Interviewer: The target is DNA protection during starvation protein 2, from the Terrabacteria group, and the site is a patch of helices and loops. The binder is a nanobody.

Target sequence: MPAHEMQGSSHMRCGASSRRKGTIMLNEKLNVLLADWAVAHRKLQNLHWYVKGHAFFQAHVKLEEFYDEANEAVDSVAELILMNGGKPLASMKEYLDASNVVERESDFISVNDAMTQAKADYELILADVKAVKDAADEEGNALVSAAMDDHIAQLSKHLWMLGQSER

Starting nanobody: EVQLVESGGGLVQPGGSLRLSCAASGRTFSDLEMGWFRQAPGKGRELVASIGPEPDDTYYPDSVEGRFTISRDNAKRMVYLQMNSLRAEDTAVYYCAAVFFLEDVPPGIYWGQGTQVTVSS

Computed backbone of the complex, before any changes:
């Protein structure tokens, strides 16, 4: 912005209005992330129950770690929304309506196919996390931005490990 | 059915070694994926090693990698866990496990009765 523009109360009002709209948009993105984690949590446990085939014990245990962590992420994201003055989605119908994670049937799946599905869902959730972080950074929301760094680190480690097992 | 009996547990000092054995009876042993789990008081069961039907198809979590070695002898229907460089946090009941697959149902896991390993000075 050119320096000749006056810094007055109208600019402060515009800045405050933009920040308030940014907070509403941030909470909307957090609710998409929350819904994706909530549906992924159930799907990871479905995968844990239904995997079969080669390397069963490793997959069975790893998928349990995944759904336990997903459940913790649900709580963490919901509480961020509350601290940010929003209303977290809190019912299964709301989660399914908002989520981009696709449920699966209650049926058997090979270890390789289960891990492929987990990887795809984690890639989707990582994109959600990055969108939330970008919105939080634009708003100067250090709490949400720092929380998203934790999600990025966790998901990046899982995606790296899942990429290696495909070999 | 498969029956699993663990042996070889006991008291050992930190830095020491112990070899656990698991005798399997029942179904064809060579087709089974086998594993060793442990459970410390107040905690859930933790996988510490697994081995597929092929002897070189092994897995270890980071907590025991380089210290524990799983092996199998299909002729004797035995699975072994060699535990070296033992630490106090390795204290647990150790369970042998085998997985089997049935059509149209989730996989079943057979568990042994467990053998106590105590690492203490």
């Amino acid at each position: 912005m050119p320096a000749h523009e006056m810094q007055g109360s109208s600019h402060m009002r515009c800045g405050a209005s933009s920040r308030r709209k940014g907070t509403i948009m941030l909470n909307e993105k957090l609710n998409v992330l929350l819904a994706d984690w909530a549906v992924a949590h159930r799907k990871l446990q479905n995968l844990h129950w239904y995997v079969k085939g080669h390397a069963f014990f490793q997959a069975h245990v790893k998928l349990e770690e995944f759904y336990d962590e997903a459940n913790e992420a649900v709580d963490s994201v919901a509480e961020l929304i509350l601290m940010n003055g929003g209303k977290p989605l809190a019912s299964m119908k709301e989660y399914l309506d908002a989520s981009n994670v696709v449920e699966r049937e209650s049926d058997f799946i090979s270890v390789n196919d289960a891990m492929t599905q987990a990887k795809a869902d984690y890639e989707l959730i990582l994109a959600d996390v990055k969108a939330v972080k970008d919105a939080a950074d634009e708003e100067g929301n250090a709490l949400v931005s720092a929380a998203m760094d934790d999600h990025i680190a966790q998901l990046s480690k899982h995606l790296w490990m899942l990429g290696q097992s495909e070999r | 059915e498969v029956q699993l009996v663990e042996s070889g547990g006991g008291l050992v000092q930190p830095g020491g070694s112990l070899r656990l054995s698991c005798a399997a009876s029942g179904r064809t042993f060579s087709d089974l994926e086998m594993g060793w789990f442990r459970q410390a008081p107040g905690k859930g069961r933790e996988l510490v090693a697994s081995i597929g039907p092929e002897p070189d198809d092994t897995y270890y979590p980071d907590s025991v990698e380089g210290r524990f070695t799983i092996s199998r002898d299909n002729a004797k229907r035995m699975v072994y866990l060699q535990m070296n460089s033992l630490r106090a946090e390795d204290t647990a009941v150790y369970y042998c496990a085998a997985v089997f697959f049935l059509e149209d149902v989730p996989p079943g896991i057979y568990w042994g009765q467990g053998t106590q390993v105590t690492v203490s000075s």

How do they meet?

Designer: All structures and binding effects here come from a model, with nothing measured in a lab. Numbering runs sequentially along each chain, without an antibody scheme. The binder's three CDR loops and framework residues F37 and L47 gather around target F56, F57 and their neighbours.

Interviewer: Round one tries Y59N and A97R. What happens?

Designer: Predicted affinity is far lower than for the start, which remains the current lead. Binder Y59 in CDR2 rests against target Q58, and A97 in CDR3 against target F57. The variant has no reliable pose, but a long, charged arginine plausibly fits badly beside that phenyl ring.

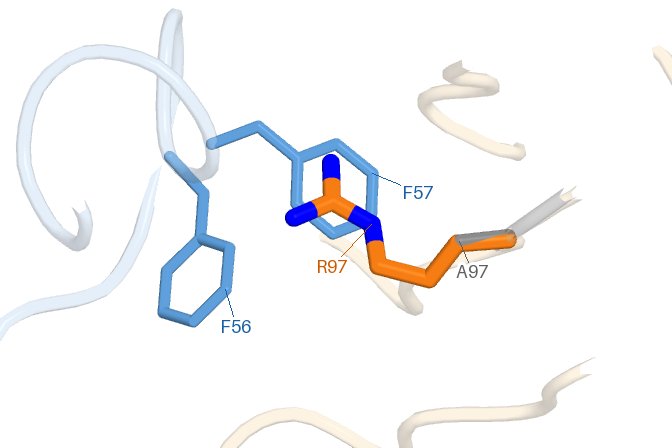
A97R overlaid on the starting pose near target F56 and F57, with the old side chain gray, the new orange and the target blue. Throughout, dashed lines are the polar contacts of just the one model drawn; the text goes by what most predictions agree on, which may be fewer bonds.

Interviewer: What about S50H and D57Y?

Designer: They give much lower predicted affinity. In CDR2, S50 touches target F57, while binder D57 hydrogen-bonds to target H54. Larger rings may crowd both spots, though the variant's placement is uncertain.

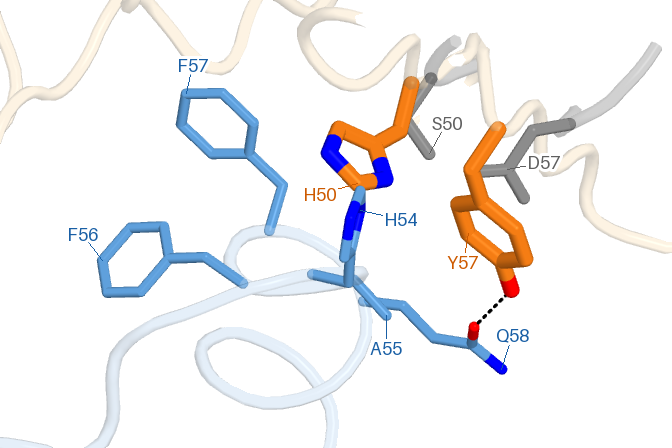
S50H and D57Y beside target H54 through Q58.

Interviewer: And Y59H with A97I?

Designer: Predicted affinity falls far below the current lead's, with no dependable pose. Histidine might cover target Q58 less well, or isoleucine might crowd target F57.

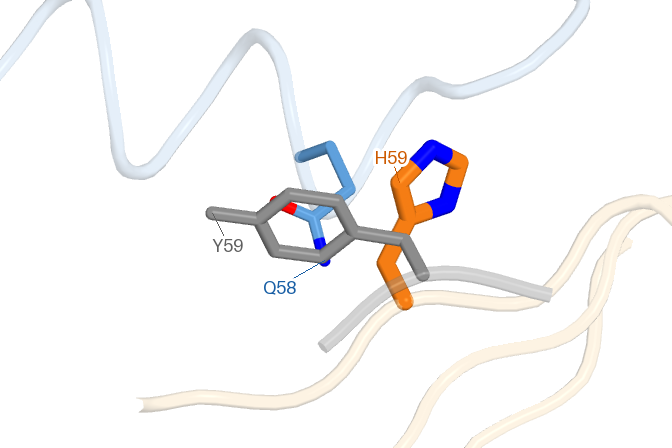
Y59H beside target Q58.

Interviewer: Round four combines E33D, V105T, P106S and I109L.

Designer: Predicted affinity is far lower. In CDR1, E33 hydrogen-bonds to the backbone of target A55, F56 and F57, which a shorter aspartate may not reach. In CDR3, V105 grazes target F108, P106 rests on it, and I109 meets target F56 and F57. The new contacts are unresolved, and no single edit can be blamed.

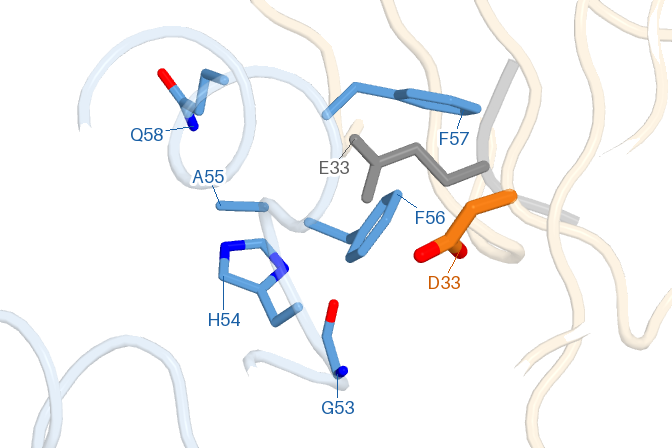
E33D beside target G53 through Q58.

Interviewer: How do Y59S and V105L fare?

Designer: Lower in predicted affinity, so the start still leads. Serine probably gives up tyrosine's packing on target Q58, while leucine enlarges a side chain that only skims target F108. The pose is too uncertain to say more.

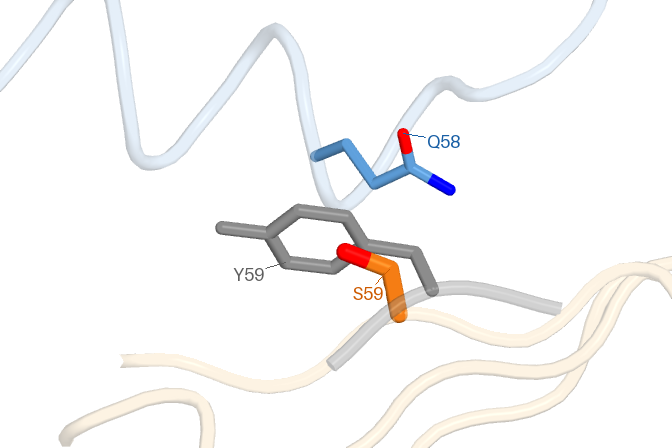
Y59S beside target Q58.

Interviewer: What comes of F101D and V105R?

Designer: Predicted affinity is higher, and both edits enter the current lead. In CDR3, F101 lies against target K52, G53 and F56; aspartate trades that packing for a salt bridge with K52. R105 only brushes target K52 and F108, so the charge pair is the likelier cause, though it isn't tested alone.

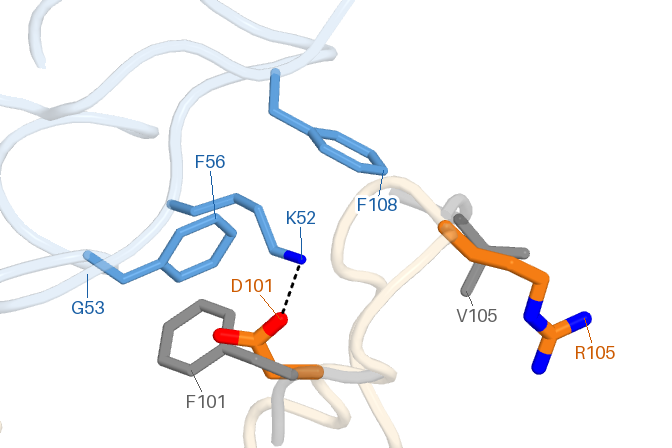
F101D and V105R with target K52, G53, F56 and F108.

Interviewer: Next come E33W, G35M, A97V and R105F.

Designer: Against the current lead, predicted affinity is much lower, and no clear pose emerges. Tryptophan cannot accept glutamate's hydrogen bonds from the target backbone. Binder positions 33, 35 and 97 all grow beside target F57, suggesting crowding, while 105 has little contact to lose.

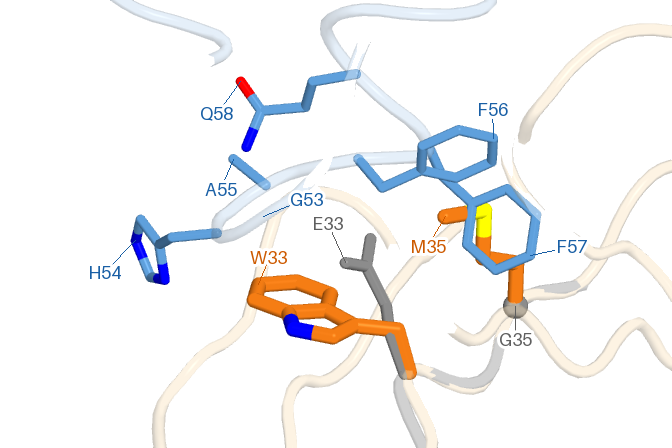
E33W and G35M overlaid on the earlier pose near target G53 through Q58.

Interviewer: And V99A with P107V?

Designer: This pair has higher predicted affinity and is carried forward. In CDR3, the smaller A99 still touches target F56 and F57. V107 keeps proline's contacts with target K52 and F56 but loses V51. Less bulk or a freer backbone may help the loop settle; the contacts alone don't explain the gain.

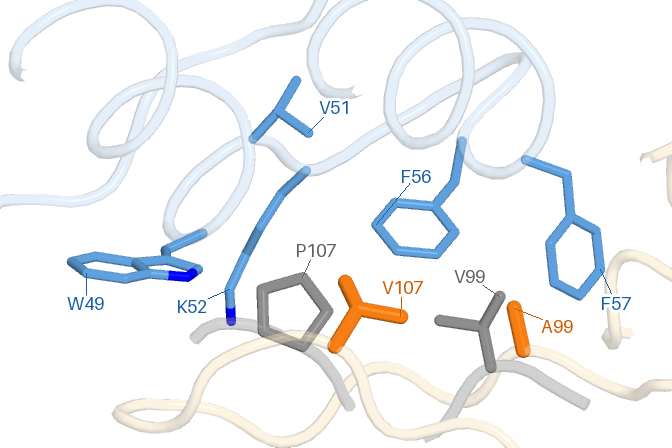
P107V and V99A with target W49, V51, K52, F56 and F57.

Interviewer: Round nine tries M34L and P106F.

Designer: Predicted affinity is far lower, so neither stays. Binder residue 34, in CDR1, grazes target F57 either way. F106 meets target Y50 instead of F108, and binder L102 loses its backbone hydrogen bond to target K52, suggesting that CDR3 shifts.

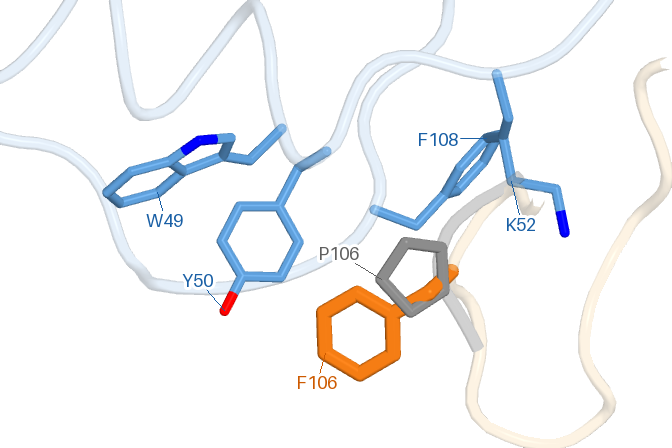
P106F among target W49, Y50, K52 and F108.

Interviewer: What do S50F and A99I do?

Designer: They leave predicted affinity much lower. Binder S50 and A99 are small residues touching target F57, with A99 also against F56. Extra bulk may deny those rings room, although there is no trustworthy pose to check.

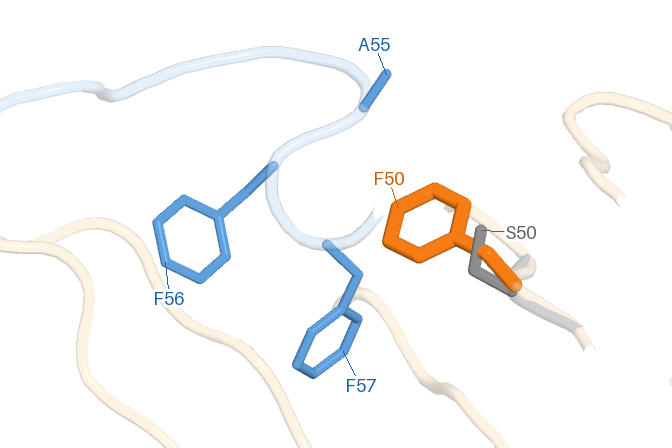
S50F overlaid on the earlier pose near target A55, F56 and F57.

Interviewer: How about E33D, Y59N, A98D and V107N?

Designer: Far lower predicted affinity, with the placement unresolved. The edits shorten the glutamate that reaches the target backbone, remove the ring on target Q58, add a CDR3 charge near target F57 and put a polar group by target F56. Any could contribute.

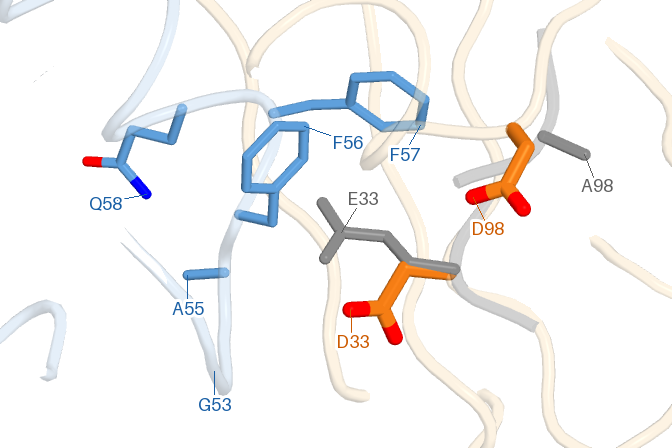
E33D and A98D overlaid on the earlier pose near target A55, F56 and F57.

Interviewer: Round twelve brings Y59I, R105E, P106F and G108T.

Designer: Predicted affinity is higher, and all four join the current lead. I59 touches target A55 as well as Q58. F106 reaches target Y50 while keeping F108, unlike in round nine. E105 retains arginine's backbone hydrogen bond to target K52, and its charge may suit that lysine better. Binder residue 108 makes no lasting contact before or after.

Elsewhere, binder L47 gains packing on target Q58, and D101 a hydrogen bond to the backbone of target G53. The credit belongs to the combination.

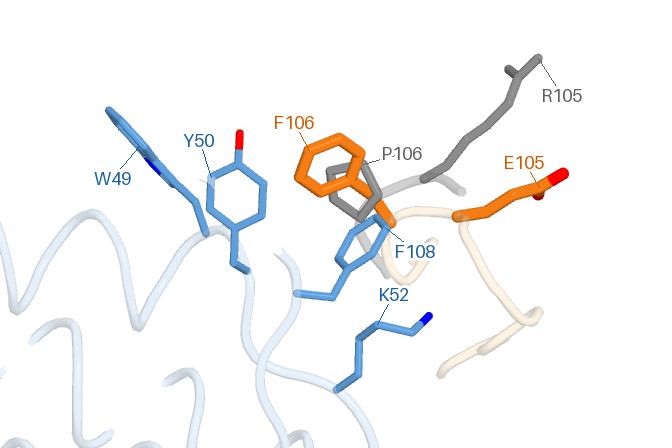
P106F and R105E with target W49, Y50, K52 and F108.

Interviewer: What follows from D101E and V107P?

Designer: Much lower predicted affinity than the current lead's. The longer E101 loses the salt bridge to target K52 and bonds to the backbone of H54 instead of G53. P107 keeps target F56 but swaps K52 for F108. Binder L102 and E105 lose their backbone bonds to K52, and E33 its bond to target A55. Keeping the charge is apparently not enough here.

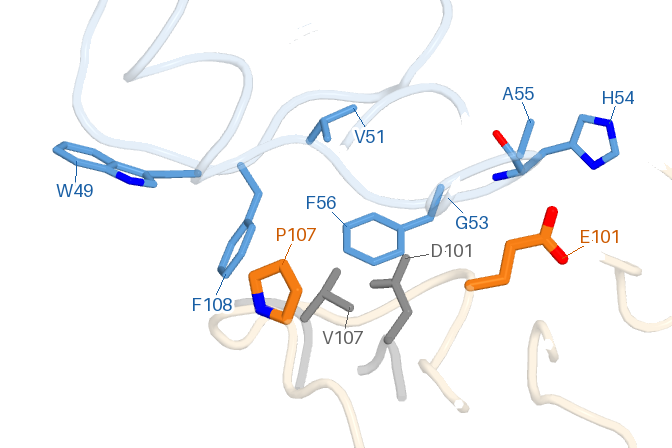
D101E and V107P near target G53, H54, F56 and F108, with the old binder overlaid on the new pose.

Interviewer: And E33Y, A98V, E105F and F106W?

Designer: Predicted affinity ends up far lower, without a reliable pose. Tyrosine removes the carboxylate that holds the target backbone, a plausible cost. The other edits add bulk near target F57, K52 and Y50, so the cause stays open.

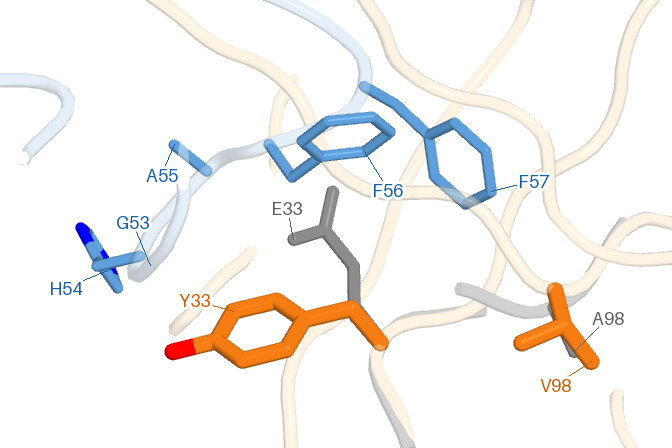
E33Y and A98V overlaid on the earlier pose near target G53 through F57.

Interviewer: Round fifteen tries E33I, A98T, A99G and V107I.

Designer: The result is much lower predicted affinity. I33 cannot make glutamate's side-chain hydrogen bonds, and G99 removes the methyl against target F56 and F57. T98 and I107 add bulk near those same rings. Where the variant sits is unclear.

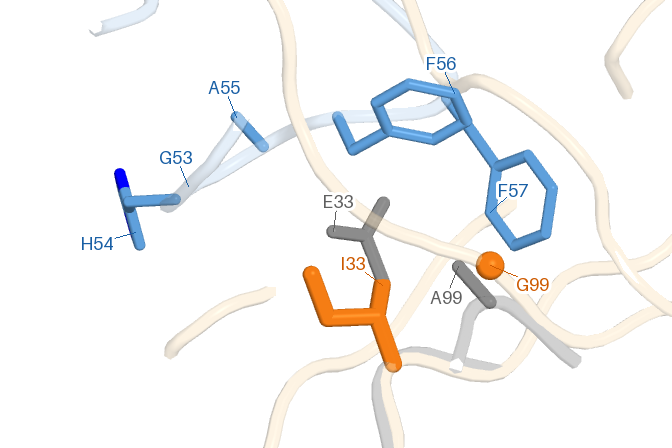
E33I and A99G overlaid on the earlier pose near target G53 through F57.

Interviewer: What about A99M with D101W?

Designer: Predicted affinity is far lower. Methionine may overfill alanine's space by target F56 and F57, and tryptophan cannot form aspartate's salt bridge with target K52. Lacking a firm pose, both explanations are inferences.

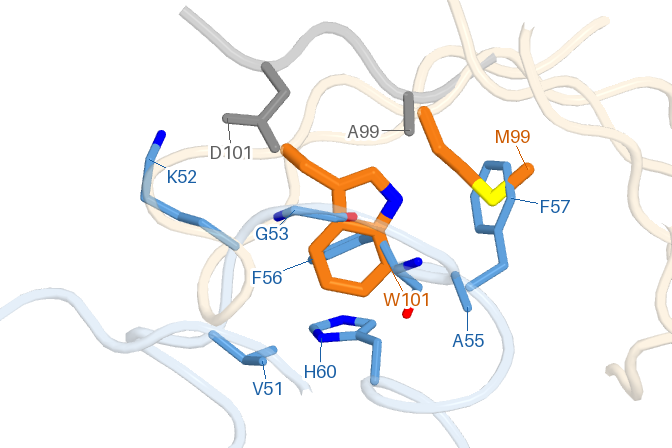
D101W and A99M overlaid on the earlier pose near target K52, G53, F56 and F57.

Interviewer: And A97M with V107P?

Designer: These also give much lower predicted affinity and an uncertain pose. Methionine could crowd target F57, while proline replaces the valine against target K52 and F56. Earlier leads accommodate that proline, so any harm from it may depend on context.

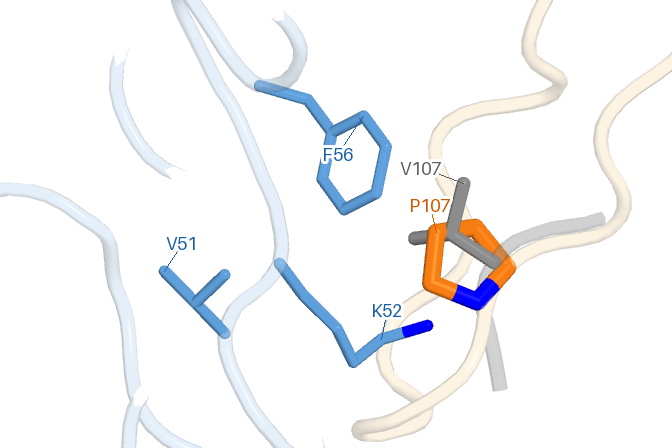
V107P overlaid on the earlier pose near target V51, K52 and F56.

Interviewer: How do A97M and D101T fare?

Designer: Predicted affinity is far lower, and the current lead stands. Methionine again adds bulk by target F57, and neutral threonine cannot pair charges with target K52. No dependable pose shows which matters more.

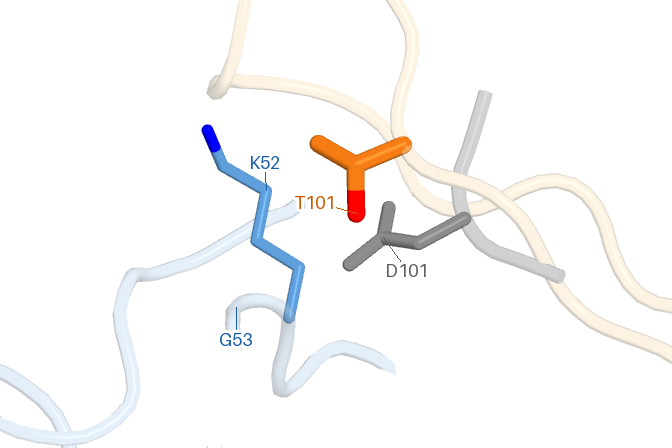
D101T beside target K52 and G53.

Interviewer: Which design is best overall?

Designer: The one from round twelve, with predicted affinity far higher than the start's and a confidently modelled interface. It carries Y59I, V99A, F101D, V105E, P106F, P107V and G108T.

Its sequence: EVQLVESGGGLVQPGGSLRLSCAASGRTFSDLEMGWFRQAPGKGRELVASIGPEPDDTIYPDSVEGRFTISRDNAKRMVYLQMNSLRAEDTAVYYCAAAFDLEDEFVTIYWGQGTQVTVSS

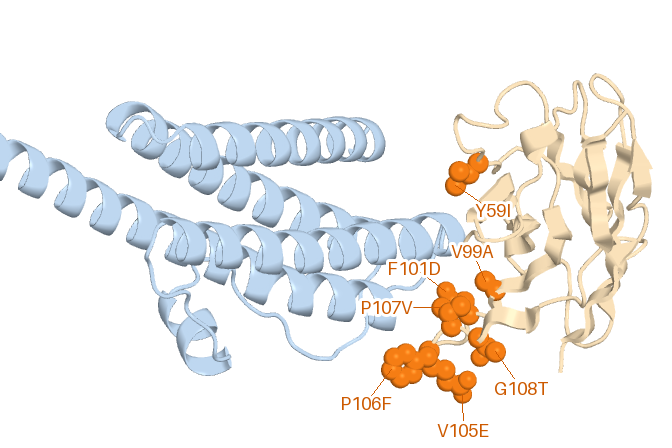
The final complex, with the target pale blue, the binder pale orange and side chains differing from the start as orange spheres.

Interviewer: So what does this target want from a binder?

Designer: The predictions favor a snug pocket for target F56 and F57, built from small binder residues S50, A97 and A99 and hydrophobic F37, L47, V107 and I109. Around it they favor acidic side chains: E33 on the backbone of target A55 through F57, D57 on target H54, and D101 paired with target K52, which the backbones of binder L102 and E105 also hold. At the edges, I59 covers target A55 and Q58, and F106 spans target Y50 and F108, though that phenylalanine is favored in only one of the two combinations tried.

They argue against replacing E33, crowding target F57 or disturbing the bonds to target K52. Since every round changes several residues, these preferences are inferred from combinations.